The target was a YbjN domain-containing protein, or possibly one domain of it, from a Candidatus Jordarchaeia archaeon. Its binding site was a largely helical surface, bordered by loops and a short stretch of strand. The starting design was a 66-residue minibinder that met this surface with two helices.

Target sequence: MPFLSSPLIKVEKWMKNMDLKGITKDEEKSMLFVNFKINDKFFLVQTLVSKEWINIKALVALLKDIPKAAKEDLFYNCLVANFNLHEVTYSADENGIWVEADMPVDTNESNFKVEFQSVVFGMKYFIEQIAPKVKFDIKDTTMFT

Starting binder sequence: NRPSPKEYLYLTLDEVQKLIRENPEVDVQDIFNDLFDLLFEVMDGKIKTPEEFIEKLKEKIEKRKQ

In silico complex, binder last:
């Protein structure tokens, strides 16, 4: 079972079973990608499959696109959403704001599908609930991630 | 007492997948978008059961075919 036990092959199959279109793969980085269109903007959902973990994440805002005056309110509202939603985790790094989920690599297909959907729900929540509240203009993130 | 939005995703996973496959002419991302709009309604208390959730999703999908 060496080839069938590859975690990347397993996760790729699960994503295909979700009928997602346009799945791309980077075998060297052990990553799978799907673009999502929300409110006429494109966002890249990245699935990283490591030896022990599966991480699903999407960059919802590039740091360079966040006005300095809006940063504090935007980050605060992401923290509030983390507390209130229980379904998603917003995080930040030097690239910007992410929504993400982690699970052990030995998870099952149903749990993976729900976590994947939860990340996309978090993207939609950011775009439709968080950004408008602080008047942050949503932009594409797929070209620079 | 009410299931959370994530619990709704678990409870409806198979039926949602069935709806996606039965409606190949509808972009799966549009179905996910409709699904998440209904999750907002669950959060607002406007949808109270998984059966109601699925019926409303089915209506939204049918509307896209018109």
């Amino acid at each position: 079972m060496p080839f069938l036990s590859s975690p990347l092959i397993k996760v790729e199959k699960w994503m295909k079973n979700m009928d997602l279109k346009g799945i791309t793969k980077d075998e060297e980085k052990s990553m799978l990608f799907v673009n999502f269109k929300i409110n006429d903007k494109f966002f890249l959902v990245q699935t990283l499959v490591s030896k022990e973990w599966i991480n699903i994440k999407a960059l919802v805002a590039l740091l360079k696109d966040i006005p300095k005056a809006a940063k504090e309110d935007l980050f605060y509202n992401c923290l509030v959403a983390n507390f209130n939603l229980h379904e998603v985790t917003y995080s930040a790094d030097e690239n910007g704001i992410w929504v993400e989920a982690d699970m052990p690599v030995d998870t099952n297909e149903s749990n993976f599908k729900v976590e994947f959907q939860s990340v996309v729900f978090g993207m939609k929540y950011f775009i439709e609930q968080i950004a408008p509240k602080v008047k942050f203009d949503i932009k594409d993130t797929t070209m620079f991630t | 007492n009410r299931p959370s939005p994530k619990e709704y995703l678990y409870l409806t996973l198979d039926e949602v997948q069935k709806l996606i496959r039965e409606n190949p002419e509808v972009d799966v991302q549009d179905i996910f978008n409709d699904l998440f709009d209904l999750l907002f309604e669950v959060m607002d208390g406007k949808i109270k059961t998984p059966e109601e959730f699925i019926e409303k999703l089915k209506e939204k999908i049918e509307k896209r075919k018109q």

The binder's first helix lay near the target's Glu87, Val114 and Asp19, while its second helix covered the target's Phe121 and Lys124. All structures and binding effects described here were computed, not measured. Each variant was made from the current lead, initially the starting design, and compared with it.

## Variant 1: positions 5, 6 and 20

Changing proline 5 to glutamine, lysine 6 to methionine and isoleucine 20 to serine had a negative predicted effect. The binder's Gln5 left the target's Glu87 for Phe121 and the backbone of His86, while Ser20 hydrogen-bonded to the target's Asp19, which isoleucine had rested against. Met6 kept contact with the target's Glu87 and Val114, but lost lysine's backbone hydrogen bond with Glu87 and its salt bridge to Glu115. Removing a positive charge beside these acids may have been costly, though the three substitutions could not be judged separately.

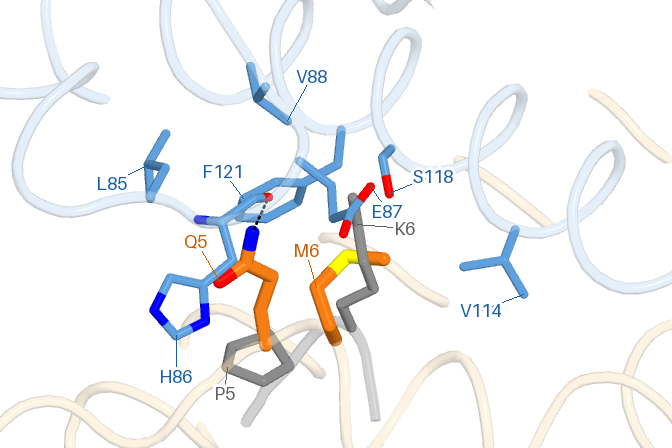
Lysine 6 to methionine and proline 5 to glutamine near the target's Glu87, Val114 and Phe121, with old side chains in gray, new ones in orange and target residues in blue. Each close-up shows one of several predicted models, with close polar atoms joined by dashes; only those that persist from model to model count as bonds in the text.

## Variant 2: position 13

With leucine 13 changed to lysine, the binder was predicted to bind much more weakly. Leucine had nestled against the target's Ser110, Lys113 and Val114. Lysine added a hydrogen bond to Ser110 but lost contact with Lys113, and the binder's Gln17 and Arg21 both let go of the target's Asp19. A charged group probably suited this spot poorly, especially with a target lysine next door.

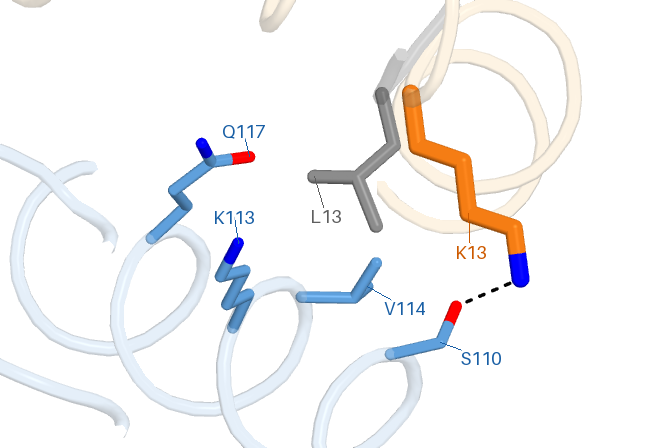
Leucine 13 to lysine, with the target's Ser110, Lys113 and Val114.

## Variant 3: positions 6, 29 and 36

A variant combining lysine 6 to glutamate, glutamine 29 to leucine and phenylalanine 36 to glutamate came out far behind in the prediction. It could not be placed reliably on the target, so its contacts were unknown. Each substitution was a plausible cause. Glu6 reversed a charge that had paired with the target's Glu115, Leu29 lacked the amide that had bonded to the target's strand, and Glu36 replaced a ring seated against the target's Val120 and Phe121.

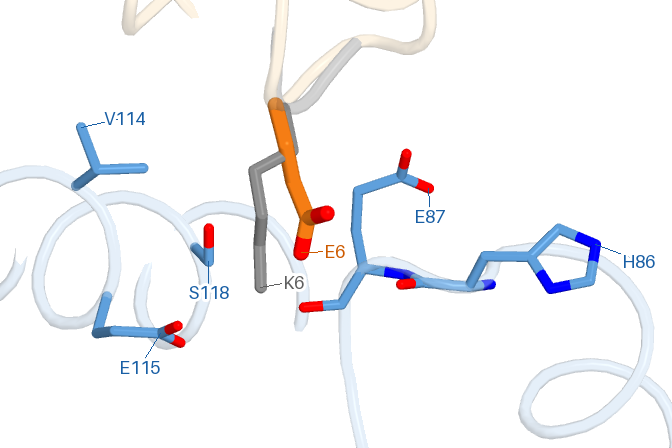
Lysine 6 to glutamate, laid onto the earlier design's pose, near the target's Glu87, Val114 and Glu115.

## Variant 4: position 5

Proline 5 to valine was predicted to be advantageous, and this variant became the current lead. Proline had leaned on the target's Glu87, whereas valine touched the target's Phe121. A small, branched hydrocarbon against an aromatic ring likely made a better match. Gln5 had also reached that ring in the first variant, but with a polar side chain and two other substitutions alongside.

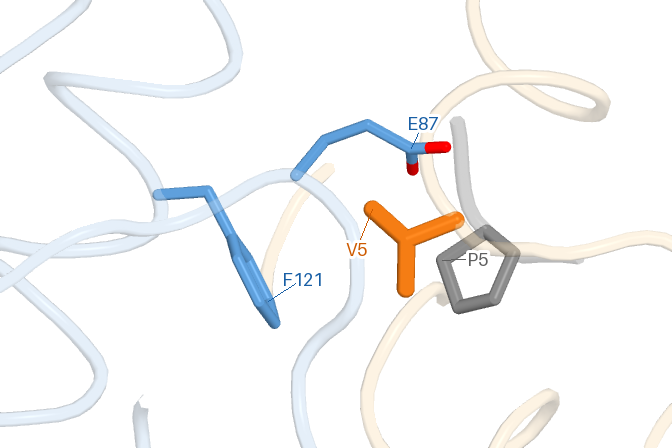
Proline 5 to valine, with the target's Glu87 and Phe121.

## Variant 5: position 33

The predicted effect of asparagine 33 to glutamine was negative. Asparagine had hydrogen-bonded to the target's Lys124, while glutamine, one carbon longer, bonded to the backbone of the target's Lys37 instead. The amide was the same, which suggested that its reach and choice of partner mattered.

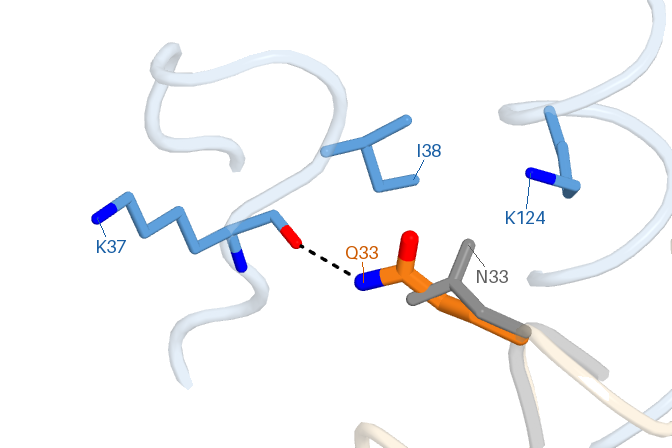
Asparagine 33 to glutamine, with the target's Lys37 and Lys124.

## Variant 6: position 21

Arginine 21 to lysine was predicted to be tolerated, with little change either way. Lysine kept the salt bridge to the target's Asp19 but not the hydrogen bond to the backbone of the target's Asn17. The binder's Gln17 also lost its bonds to both residues, so this edge of the interface seemed forgiving. The lead kept arginine.

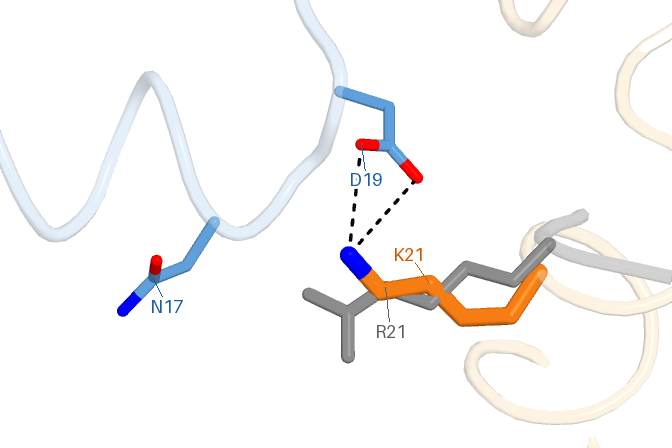
Arginine 21 to lysine, with the target's Asn17 and Asp19.

## Variant 7: positions 10, 16 and 32

Together, tyrosine 10 to arginine, valine 16 to threonine and phenylalanine 32 to leucine came out ahead in the prediction, and all three were carried forward. Arg10 gave up tyrosine's hydrogen bond to the target's Asn111, stayed against Val114 and formed a salt bridge with Glu87. The smaller Leu32 still touched the target's Phe36 and Gln117 but no longer Leu20, which the binder's Val28 now met. Position 16 had no lasting contact with the target before or after.

The new charge pair may have helped, although the binder's Arg21 lost its own with the target's Asp19. No single substitution could be given the credit.

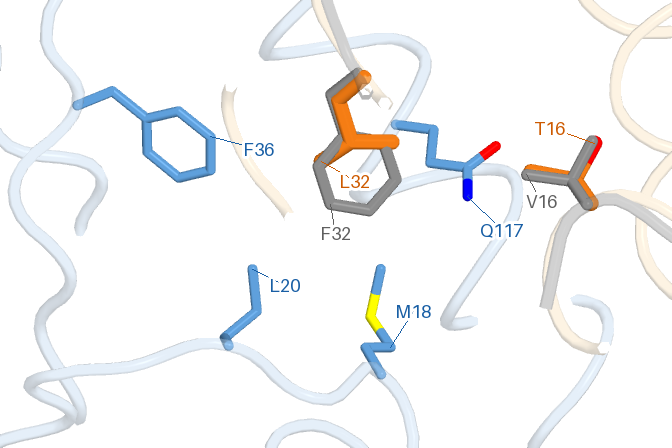
Phenylalanine 32 to leucine and valine 16 to threonine, with the target's Leu20, Phe36 and Gln117.

## Variant 8: position 29

Glutamine 29 to methionine was predicted to be highly damaging. Glutamine had rested on the target's Phe36 while hydrogen-bonding to the backbone of its neighbors, Asn35 and Lys37. Methionine preserved the contact with the ring but lost the bonds, and the binder's Leu32 slipped away from that ring. Exposed backbone along a strand tends to favor polar partners, so a side chain of similar size without the amide was apparently not enough.

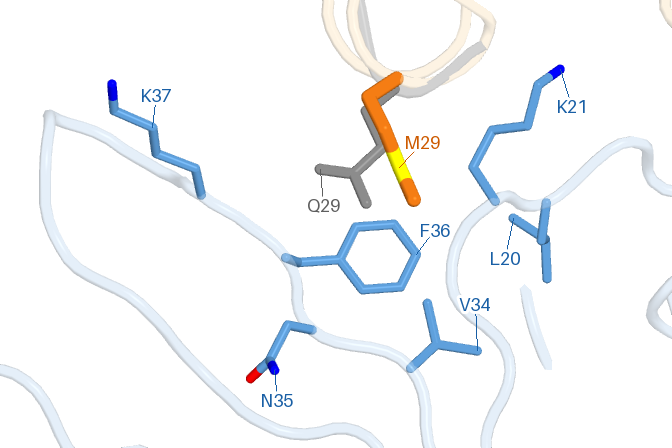
Glutamine 29 to methionine, with the target's Asn35, Phe36 and Lys37.

## Variant 9: position 2

Swapping arginine 2 to lysine made essentially no difference to the prediction, and the swap was not kept. This residue sat in the loop at the binder's N-terminus, where neither side chain held on to the target.

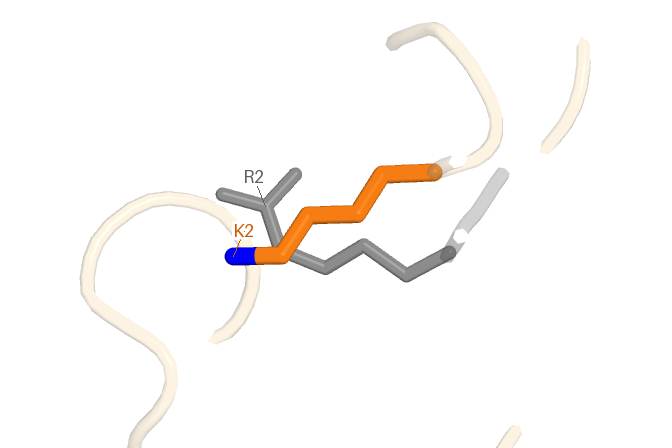
Arginine 2 to lysine, with no target residue close enough to draw.

## Variant 10: position 44

Aspartate 44 to lysine had a neutral predicted effect and left the current lead unchanged. Although the position belonged to the second helix, neither residue engaged the target, which probably explained why even a charge reversal mattered so little.

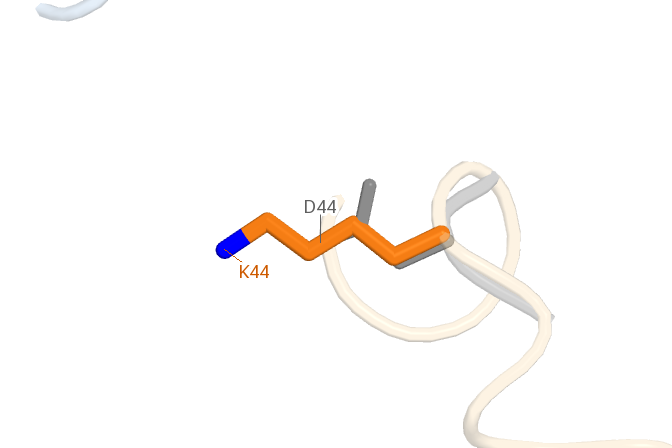
Aspartate 44 to lysine, with no target residue near enough to show.

## Variant 11: position 11

Trimming leucine 11 to alanine came out level in the prediction and was not retained. Neither side chain on this part of the first helix made regular contact with the target. The binder's Gln17 and Arg21 regained their links to the target's Asp19, without evident benefit.

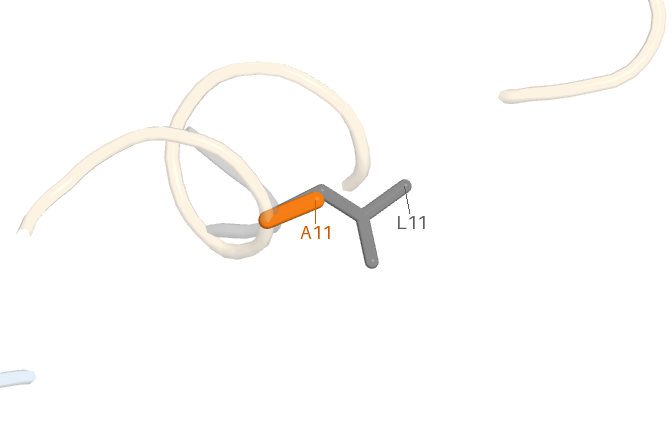
Leucine 11 to alanine, with no target residue close enough to appear.

## Variant 12: position 13

The variant carrying leucine 13 to asparagine was predicted to bind more weakly. Asparagine touched the target's Val114 and, like lysine earlier, hydrogen-bonded to Ser110 while losing leucine's contact with Lys113. Since a neutral polar residue also fell short, charge was unlikely to be the whole problem. The position appeared to prefer a hydrophobic side chain that could lie along the carbon portion of the target's Lys113.

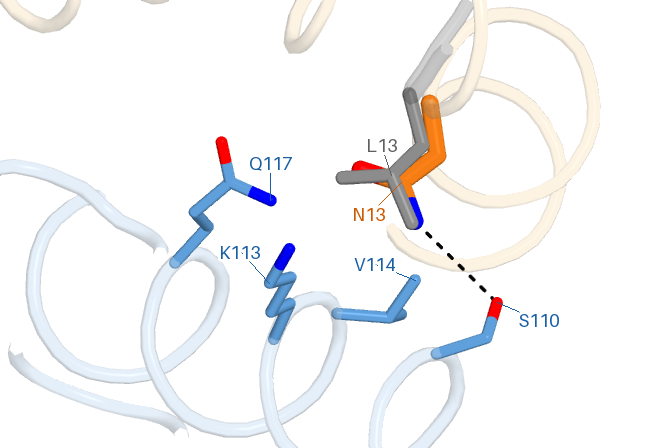
Leucine 13 to asparagine, with the target's Ser110, Lys113 and Val114.

## Variant 13: position 4

Serine 4 to asparagine was predicted to be tolerated but no better, so serine stayed. Serine had only grazed the target's Glu87, whereas asparagine hydrogen-bonded to it, and the binder's Arg2 came to touch the target's Asn84. A bond from a loop at the rim may have gained little over the bonds both partners could make with water.

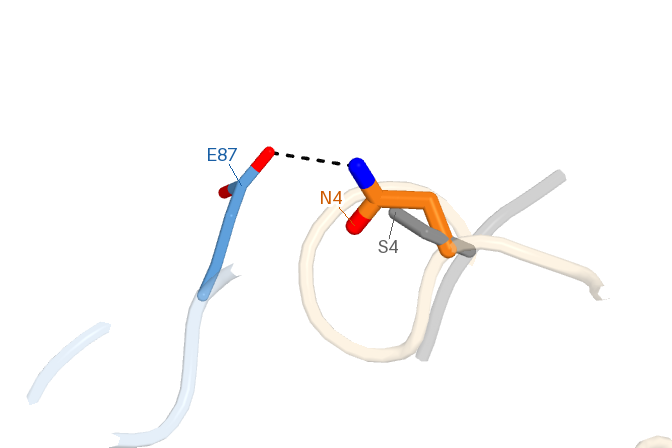
Serine 4 to asparagine, with the target's Glu87.

## Variant 14: positions 4, 6 and 43

Changing serine 4 to valine, lysine 6 to arginine and methionine 43 to phenylalanine put the design behind in the prediction. Val4 met the target's His86, and Phe43 pressed on the target's Phe121, which methionine had only brushed. Arg6 formed a salt bridge with the target's Glu87, but lost lysine's bond to that residue's backbone and its pairing with Glu115. The binder's Phe40 also lost touch with the target's Lys124. These losses may have outweighed the gains, but the responsible substitution was not isolated.

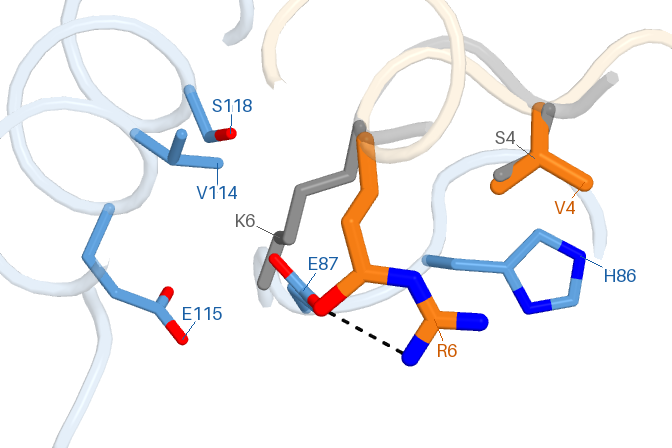
Lysine 6 to arginine and serine 4 to valine, with the target's His86, Glu87 and Glu115.

## Variant 15: position 35

With leucine 35 changed to lysine, the binder was predicted to bind more tightly, and this became the current lead. Leucine had not engaged the target, but lysine hydrogen-bonded to the target's Gln117. Its long, flexible side chain likely supplied both the reach and the donor group that leucine lacked. The binder's Gln17 and Arg21 also reconnected with the target's Asp19, although the same reconnection had brought no gain with Ala11.

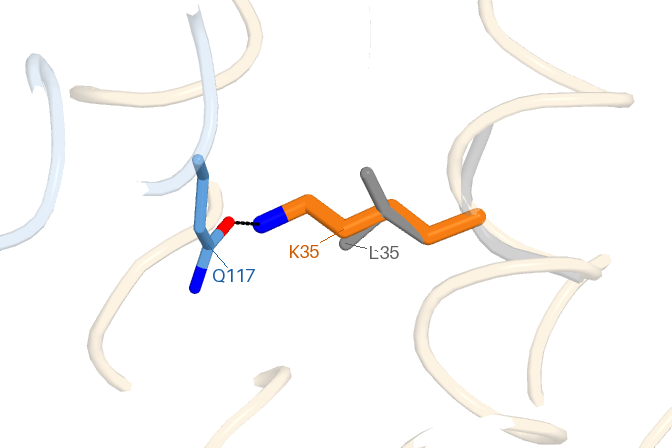
Leucine 35 to lysine, with the target's Gln117.

## Variant 16: position 29

Shortening glutamine 29 to asparagine had a roughly neutral predicted effect, and glutamine was kept. Asparagine lost the bond to the target's Asn35, but still touched Phe36 and bonded to the backbone of Lys37, as the binder's Asn33 now did too. Set beside the methionine result, this suggested that an amide able to engage the strand mattered more than exact length.

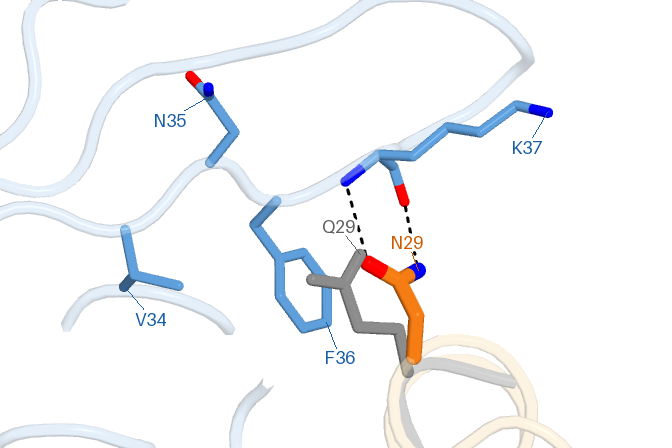
Glutamine 29 to asparagine, with the target's Asn35, Phe36 and Lys37.

## The resulting design

The best design was variant 15, which carried proline 5 to valine, tyrosine 10 to arginine, valine 16 to threonine, phenylalanine 32 to leucine and leucine 35 to lysine. It came out far ahead of the starting design in the prediction, with a confidently modelled interface. In that structure Arg10 touched the target's Val114 but no longer paired with Glu87, so that salt bridge was an uncertain explanation for the earlier gain.

Final binder sequence: NRPSVKEYLRLTLDETQKLIRENPEVDVQDILNDKFDLLFEVMDGKIKTPEEFIEKLKEKIEKRKQ

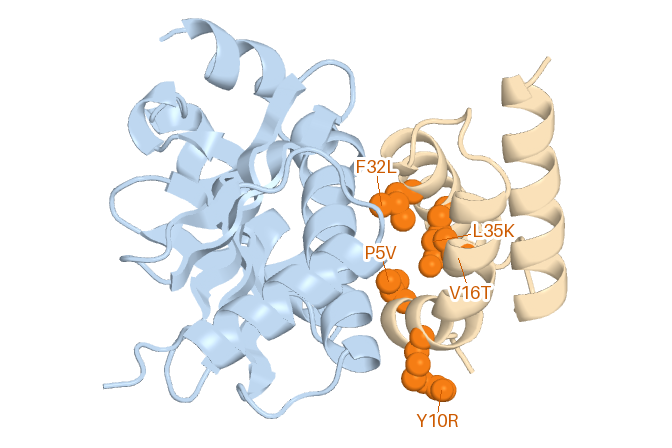
The whole final complex, with the target in pale blue, the binder in pale orange and side chains that differ from the start as orange spheres.

## What this target wants from a binder

The predictions favored a hydrophobic center around the target's Phe121, covered by the binder's Val5, Phe36, Leu39, Phe40 and Met43, although only position 5 among these was tested alone. They also favored leucine at binder position 13, against the target's Ser110 and Lys113.

Around that center, the predictions favored well-placed polar groups: an amide at position 29 for the target's strand backbone, asparagine at 33 for the target's Lys124 and lysine at 35 for the target's Gln117. Either arginine or lysine served at 21, opposite the target's Asp19. Lysine at 6, beside the target's Glu87 and Glu115, looked worth keeping, since every variant that replaced it fell behind, though always with other substitutions present.

The changes to avoid, by these predictions, were a polar or charged residue at binder position 13, loss of the amide at 29 and a longer amide at 33. Single substitutions at 2, 4, 11 and 44 made little difference, and a new hydrogen bond was no guarantee of tighter predicted binding.